# Designing a minibinder against an octopus MIB2-like protein

How does a small helical protein hold on to a surface where positive, negative and greasy side chains lie close together? That was the problem posed by this site on E3 ubiquitin-protein ligase MIB2-like isoform X3 from Octopus vulgaris. Its helices and loops presented lysines and arginines, acidic groups and several aromatic rings, each with different demands on a partner.

The target sequence, possibly a single domain of the protein, was: MFISVRPKVEDKASQTEAQPLDILTLEVKHLHRVSKKLAGKWQQLGRELEITQDDLEIIKIDHSYSVMEQGFQMLLKWFRGCDPAKRTPQTLKEALDETECYTAAECLLSDFS

The starting minibinder, 75 residues long, was: NIIIILIIITLIIIKILEIYMHYLDDAYYQRQEEKEEKNKEEEDKEFEEYLAPKEKASALYRFYKRIYIILLLLA

Computed backbone of the complex, before any changes:
């Protein structure tokens, strides 16, 4: 048990611990990078982030020229409207995982490592 | 007649704004794909220089789309 203490410290938790997601500040540039990886799942993610279906439809119409922009604008709406306590990379990461947006979740984590 | 002309002009403006926003996106993504070593201040500056004109163009795009709908209702 002697040597394995070092490897345990280096597990996934230690990487997160060096850049803990629940205390890091989420910025607009992180939302923009995540939106690149959402593609058609942006509406599912928006519902997970508790954006109303009516607002999702407005975003779709207002930014009909680009699906990526629709996703970015959805994330911005969440970012500007959510509780400051929930405006964290951890909250966004959990929503991405729940909607199976794993590529976007990986992208988000890389911005904080 | 004049309403129809205004509709055509509005659609042209909307299309020009779409092309401009795609250009802004493509120019930004091209720089990011080059994978240059940049400090955090330079990355943030590039993002803000991209985002500011993009947000203005997006606001005008939404405004003219609403003008288009109003003109259709008047037609």

Every structure and outcome described here reflects a computed view of the interface, and none was measured in a laboratory.

At the start, the binder's first helix laid E18 and M21 against target Y65, and Y28 and Y29 against target H32. Its second helix ran across the site, from K40 and D44 near target K29 to R62 and R66 near target D62. Each trial made one or more substitutions in the parent sequence, meaning the best design up to that point, and was compared with it.

Trial 1. Three substitutions came together: Y to D at position 29, D to N at position 44, and Y to F at position 64. Predicted binding was greatly improved. On the first helix, Y29 had rested against target H32, K36 and M68, whereas aspartate formed a salt bridge with that lysine. On the second, D44 had paired with target K29 but sat near the negative charge of target E27. Asparagine hydrogen bonded to the same lysine, presumably without the repulsion. Position 64 made no lasting contact in either form. The credit could not be divided, and all three were carried forward.

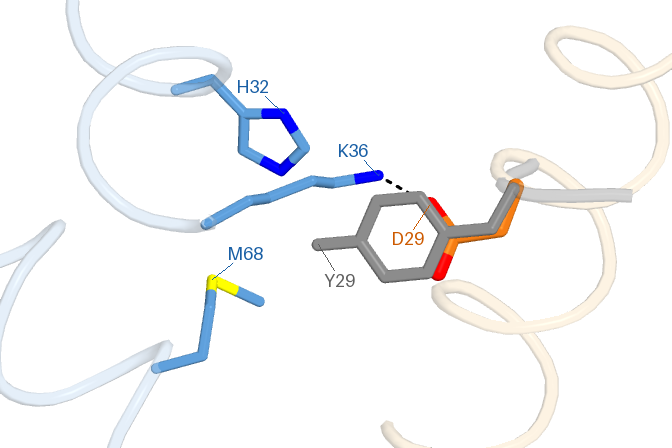
Y to D at position 29 beside target H32, K36 and M68, with the old side chain gray, the new one orange and target residues blue. Here and below, any dashes link polar atoms that lie close in one sampled model; the description keeps to bonds found in a majority of the models.

Trial 2. The second helix received N to L at position 44, E to K at position 55, and Y to F at position 61. This sharply reduced predicted binding, and the parent sequence stayed. The variant could not be placed reliably, so only the old contacts offered clues. N44 had hydrogen bonded to target K29, and Y61 to target S64, bonds that leucine and phenylalanine side chains cannot make. E55 had only grazed target L76. Any of the three changes might have contributed.

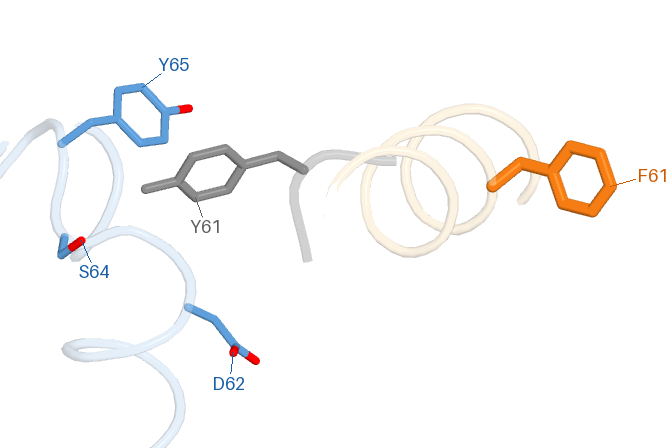
Y to F at position 61, with the variant laid onto the parent's pose near target D62, S64 and Y65.

Trial 3. The substitution was K to M at position 38, in a binder loop. Predicted binding improved, and the variant became the parent sequence. Neither lysine nor methionine held a steady contact with the target, so the contacts did not explain the gain.

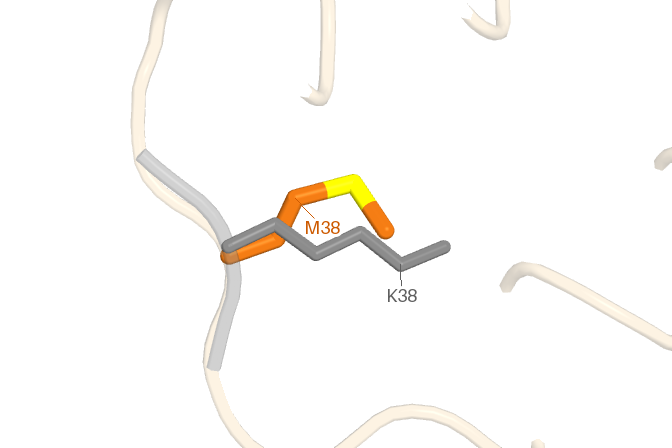
K to M at position 38, with no target residue close enough to be drawn.

Trial 4. This trial combined F to G at position 47, R to P at position 62, and K to R at position 65. Predicted binding was greatly reduced, and the set was dropped. In the parent sequence, F47 had nestled against target V28, K29 and H32, R62 had lain against target D62 and H63, and K65 had hydrogen bonded to target S64 and the backbone of target I61. No dependable arrangement emerged for the variant. Glycine removed a large nonpolar surface, and both glycine and proline tend to destabilize helices, so packing and fold may both have suffered.

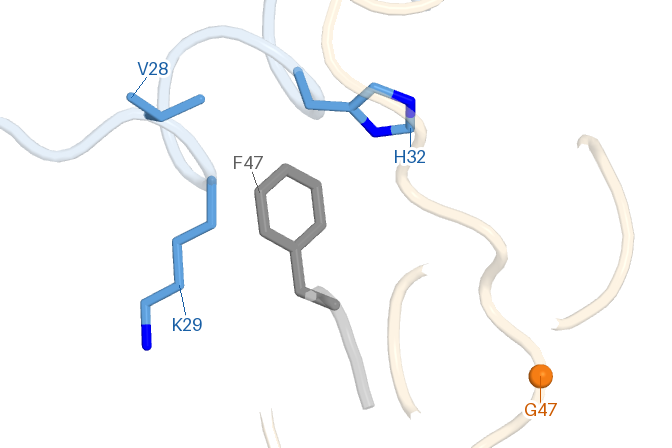
F to G at position 47, superimposed on the parent's pose with target V28, K29 and H32.

Trial 5. With Y to W at position 61, predicted binding was essentially unchanged. The larger ring kept tyrosine's contact with target Y65 and reached target D62, but gave up the hydrogen bond to target S64. Elsewhere, binder S58 gained a hydrogen bond to target Y65, binder K65 lost its bonds to target I61 and S64, and binder K40 no longer sat close to target K29. Gains and losses apparently balanced, and the parent sequence kept its tyrosine.

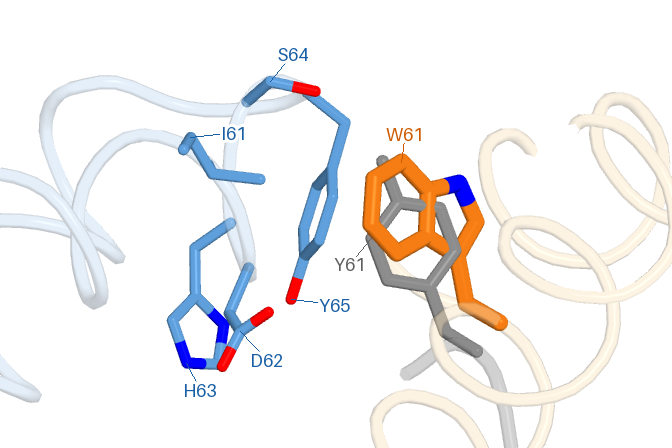
Y to W at position 61 among target I61, D62, H63, S64 and Y65.

Trial 6. F to R at position 47 was tried alone. The result was a large reduction in predicted binding, and arginine was not kept. Phenylalanine had lain against target V28, K29 and H32, but the variant's placement was uncertain. A flexible, positive side chain was probably a poor replacement for a flat nonpolar ring, especially next to a target lysine.

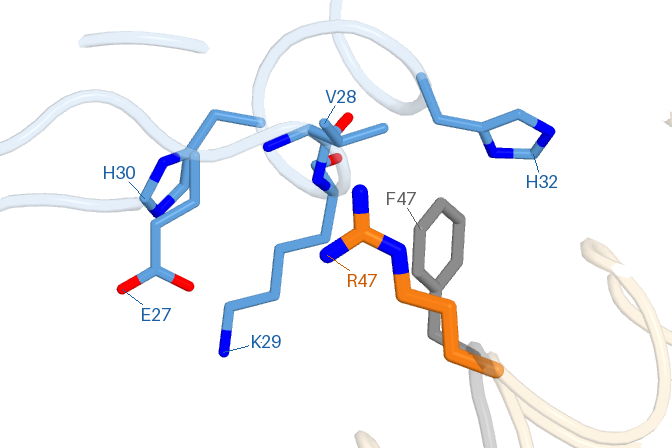
F to R at position 47, overlaid on the parent's pose with target E27, V28, K29, H30 and H32.

Trial 7. Next came K to R at position 54, on the second helix. Predicted binding was strongly reduced, so lysine stayed. Arginine preserved the salt bridge with target E69 and added a hydrogen bond to target Y65. Meanwhile, binder Y61 lost its hydrogen bond to target S64, and binder D25 was no longer close to the like charge of target E69. The broader side chain may have disturbed its surroundings, but these mixed changes did not account for so large a loss.

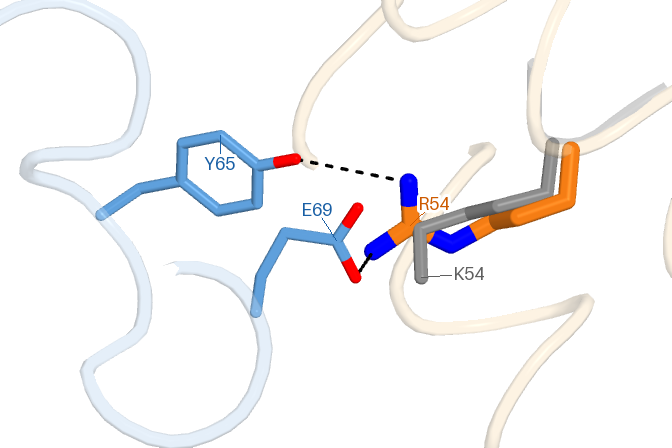
K to R at position 54 beside target Y65 and E69.

Trial 8. The substitutions were E to W at position 18, E to Y at position 43, and F to Q at position 47. Together they greatly reduced predicted binding, and none was retained. E18 had touched target Y65, while E43, on the second helix, had formed salt bridges with target K29 and R33. The new contacts could not be established. Tyrosine removed a charge suited to that basic pair, and glutamine put a polar amide in place of the F47 ring, either of which could have been costly, as could the added bulk at position 18.

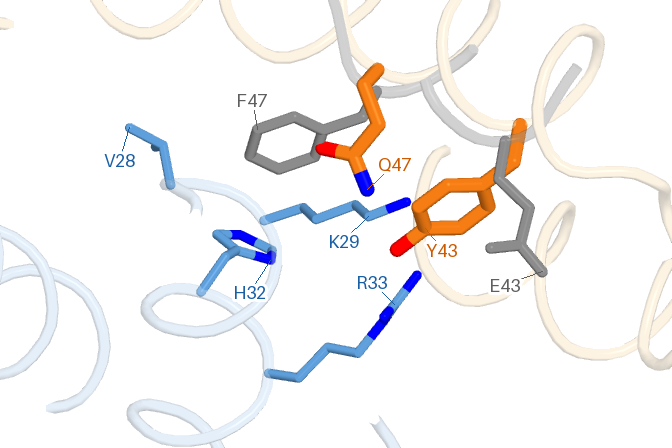
F to Q at position 47 and E to Y at position 43, laid onto the parent's pose with target V28, K29, H32 and R33.

Trial 9. L to A at position 51 was paired with Y to M at position 61. Predicted binding was much reduced, leaving the parent sequence in place. L51 had leaned on target F72, and Y61 had engaged target S64 and Y65. The variant had no trustworthy position on the target. Alanine was plausibly too short to reach target F72, and methionine offered neither a ring nor a hydroxyl, but their effects could not be separated.

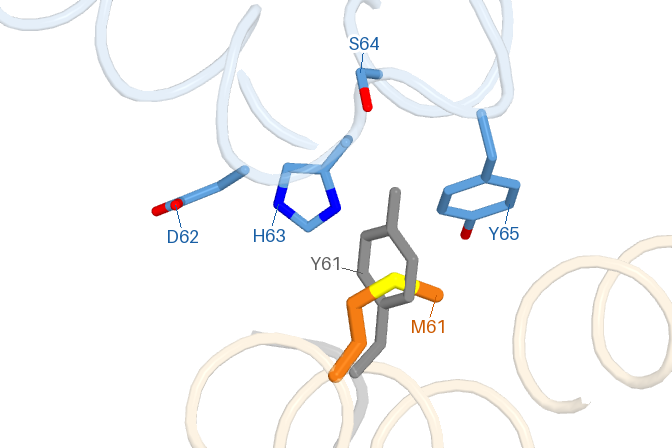
Y to M at position 61, superimposed on the parent's pose with target D62, H63, S64 and Y65.

Trial 10. When E to L at position 43 accompanied Y to P at position 61, predicted binding was heavily reduced, and both were discarded. The modelled complex was too uncertain to read. Leucine could not replace the salt bridges to target K29 and R33. Proline removed the ring that had met target Y65, and may also have bent the second helix.

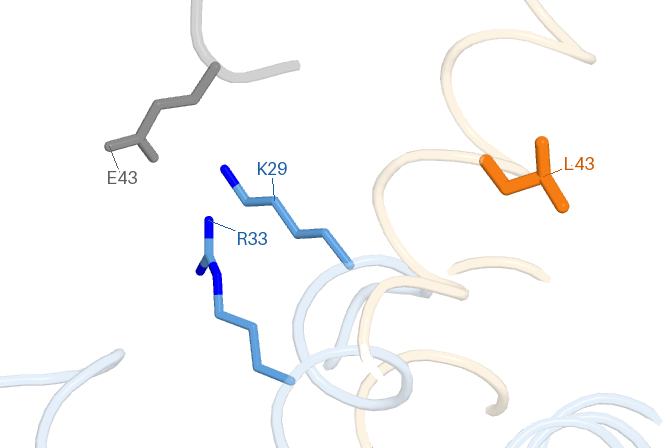
E to L at position 43, overlaid on the parent's pose with target K29 and R33.

Trial 11. Y to R at position 61 was the only substitution. It reduced predicted binding by a wide margin and was set aside. Tyrosine had hydrogen bonded to target S64 and rested on target Y65, whereas the arginine variant found no convincing fit. Since tryptophan had been tolerated without that hydrogen bond, the important feature seemed to be an aromatic ring against this target loop.

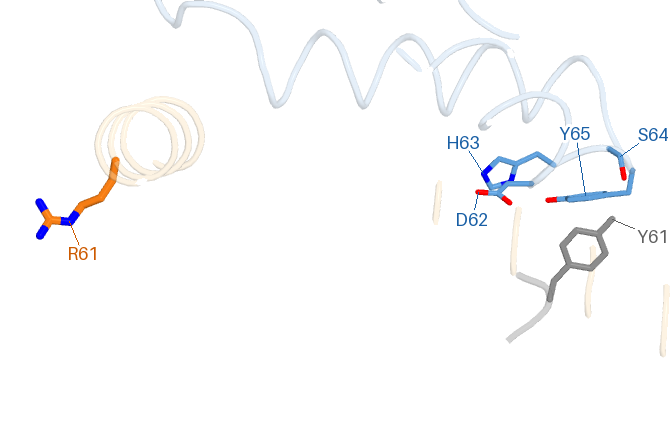
R in place of Y at position 61, laid onto the parent's pose with target D62, H63, S64 and Y65.

Trial 12. K to E at position 40 was paired with Y to W at position 61. Predicted binding was improved, and both entered the parent sequence. K40 had placed a positive charge near target K29. Glutamate formed a salt bridge with that lysine, although it also lay near the negative target E27. Tryptophan again contacted target D62 and Y65, with binder S58 gaining its hydrogen bond and binder K65 losing its own. Because tryptophan alone had been neutral in trial 5, the gain pointed to position 40, at least alongside W61, perhaps through relief of repulsion between the lysines.

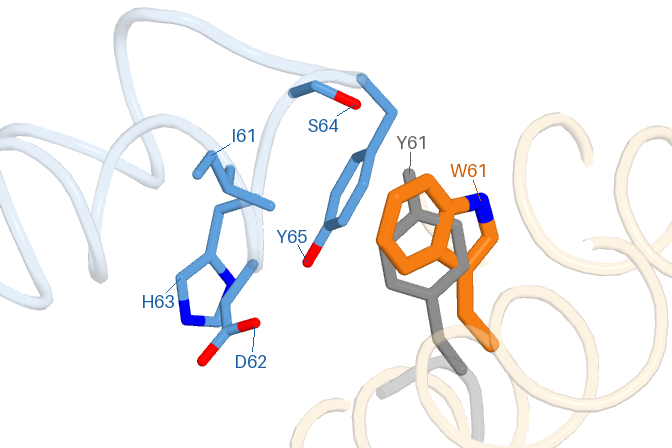
Y to W at position 61 beside target I61, D62, H63, S64 and Y65.

Trial 13. This trial made E to L at position 18, E to Q at position 43, and F to Y at position 47. A steep reduction in predicted binding followed, and the parent sequence stood. Leucine still touched target Y65, but glutamine lost the links to target K29 and R33, and tyrosine left the patch that F47 had covered, only brushing target R80. The whole binder shifted. Its D29 gained a hydrogen bond to target H32 and its Q32 met target K29, while its E40 and N44 let go of that lysine. The lost charge at position 43 or the added hydroxyl at position 47 could have prompted the move.

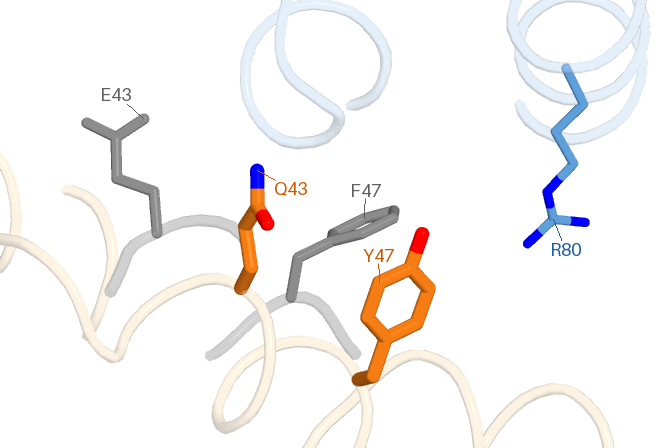
F to Y at position 47 and E to Q at position 43, with the old binder laid onto the new pose and target R80 drawn.

Trial 14. On its own, F to H at position 47 greatly reduced predicted binding, and phenylalanine remained. Histidine kept the contacts with target V28, K29 and H32, and even added a hydrogen bond to the last of these. The contacts alone therefore did not explain the loss. A reasonable inference was that this patch favored a larger, less polar ring, since burying histidine means giving up its interactions with water.

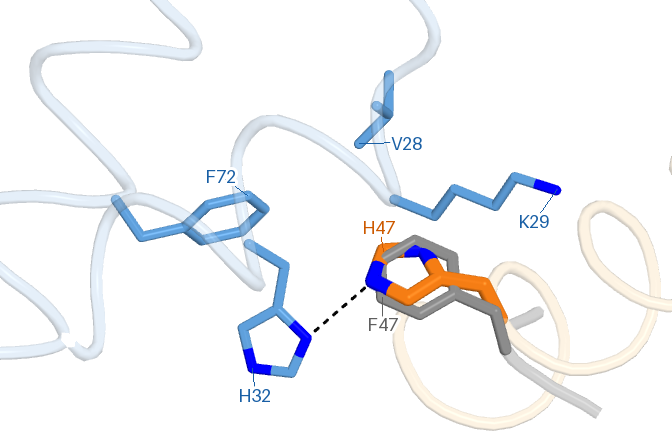
F to H at position 47 among target V28, K29, H32 and F72.

Trial 15. The second helix took E to R at position 40, E to R at position 55, and R to L at position 66. Predicted binding was severely reduced, and nothing was carried forward. E40 had paired with target K29 and R66 with target D62, while E55 had skimmed target R80. No reliable placement was found for the variant. The substitutions removed the binder's half of both salt bridges and probably brought positive charges toward basic target residues.

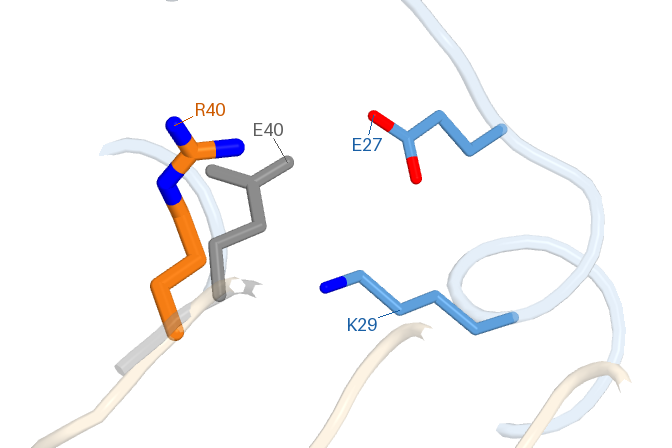
E to R at position 40, superimposed on the parent's pose with target E27 and K29.

Trial 16. F to M at position 47 came with R to E at position 62 and R to N at position 66. The combination left predicted binding far lower and was not adopted. Methionine retained phenylalanine's neighbors, but much changed around target D62. Position 62 still touched it, now with a like charge, while the salt bridge from position 66 and the contact from binder W61 disappeared. Binder N44 also lost its hydrogen bond to target K29. A poorer charge match was a likely contributor, although a cost from methionine could not be excluded.

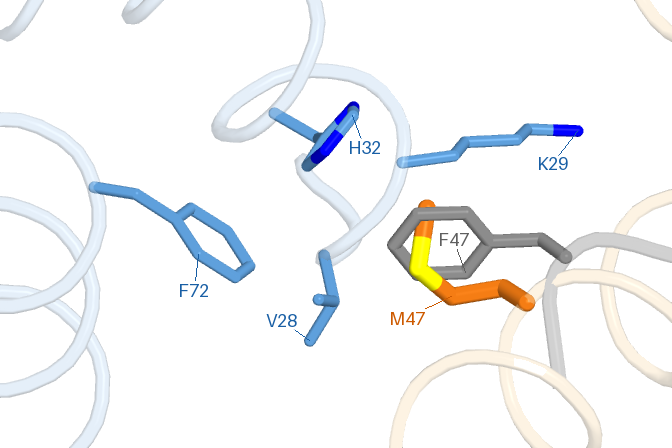
F to M at position 47 beside target V28, K29, H32 and F72.

Trial 17. After S to T at position 58, on the second helix, predicted binding was reduced, so serine was kept. Threonine preserved the hydrogen bond to target Y65, and binder R62 gained a salt bridge with target D62. The contacts gave no clear reason for the decline, though threonine's branched side chain generally suits helices poorly and may have fitted less well here.

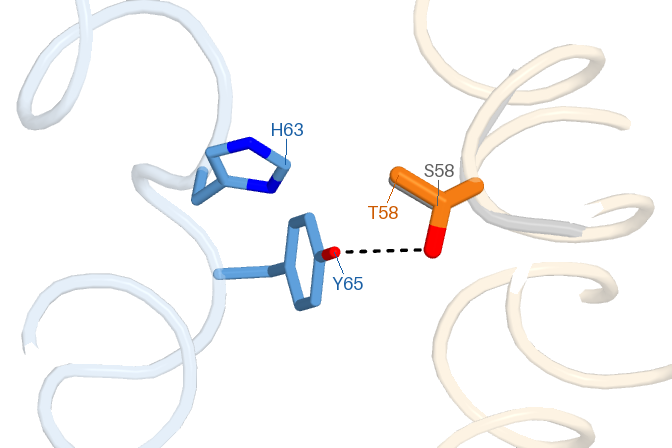
S to T at position 58 beside target H63 and Y65.

Trial 18. The substitution was E to T at position 40. Predicted binding stayed about the same, and the parent sequence was retained. Threonine made only glancing contact with target K29, losing both the salt bridge and the proximity to the like charge of target E27. Those effects may have cancelled, which suggested that removing lysine had mattered more in trial 12 than creating a salt bridge.

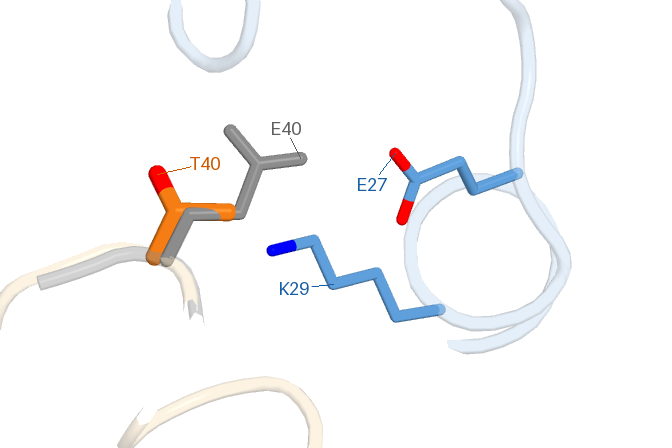
E to T at position 40 beside target E27 and K29.

The best design overall came from trial 12, with a confidently modelled interface and predicted binding greatly improved over the start. It carried Y to D at position 29, K to M at position 38, K to E at position 40, D to N at position 44, Y to W at position 61, and Y to F at position 64.

Its sequence was: NIIIILIIITLIIIKILEIYMHYLDDAYDQRQEEKEEMNEEEENKEFEEYLAPKEKASALWRFFKRIYIILLLLA

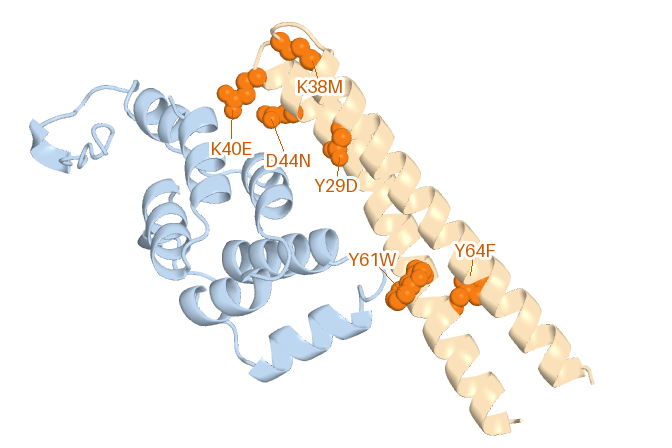
The whole final complex, with the target pale blue, the binder pale orange and the side chains that differ from the start as orange spheres.

So what did this target want from a binder? The predictions favored two aromatic anchors on the second helix: phenylalanine at position 47 against target V28, K29 and H32, and tyrosine or tryptophan at position 61 against target Y65. Between them, they preferred lysine to arginine at position 54, facing target E69, and serine to threonine at position 58. Binder E18, M21, Y28, Y50 and L51 supplied further packing, though none was tested alone.

Around the anchors, the favored designs matched the local charge. Binder D29 faced target K36, and binder E43 and N44 met the basic patch around target K29, where position 40 accepted glutamate or threonine. At the other end, binder R62 and R66 faced target D62. Most of these charge preferences came from combined substitutions and were correspondingly less certain, while methionine at position 38 helped without any steady contact. The predictions argued against polar or charged replacements for F47, loss of the ring at position 61, positive charge near target K29, and, more tentatively, proline or glycine within the second helix.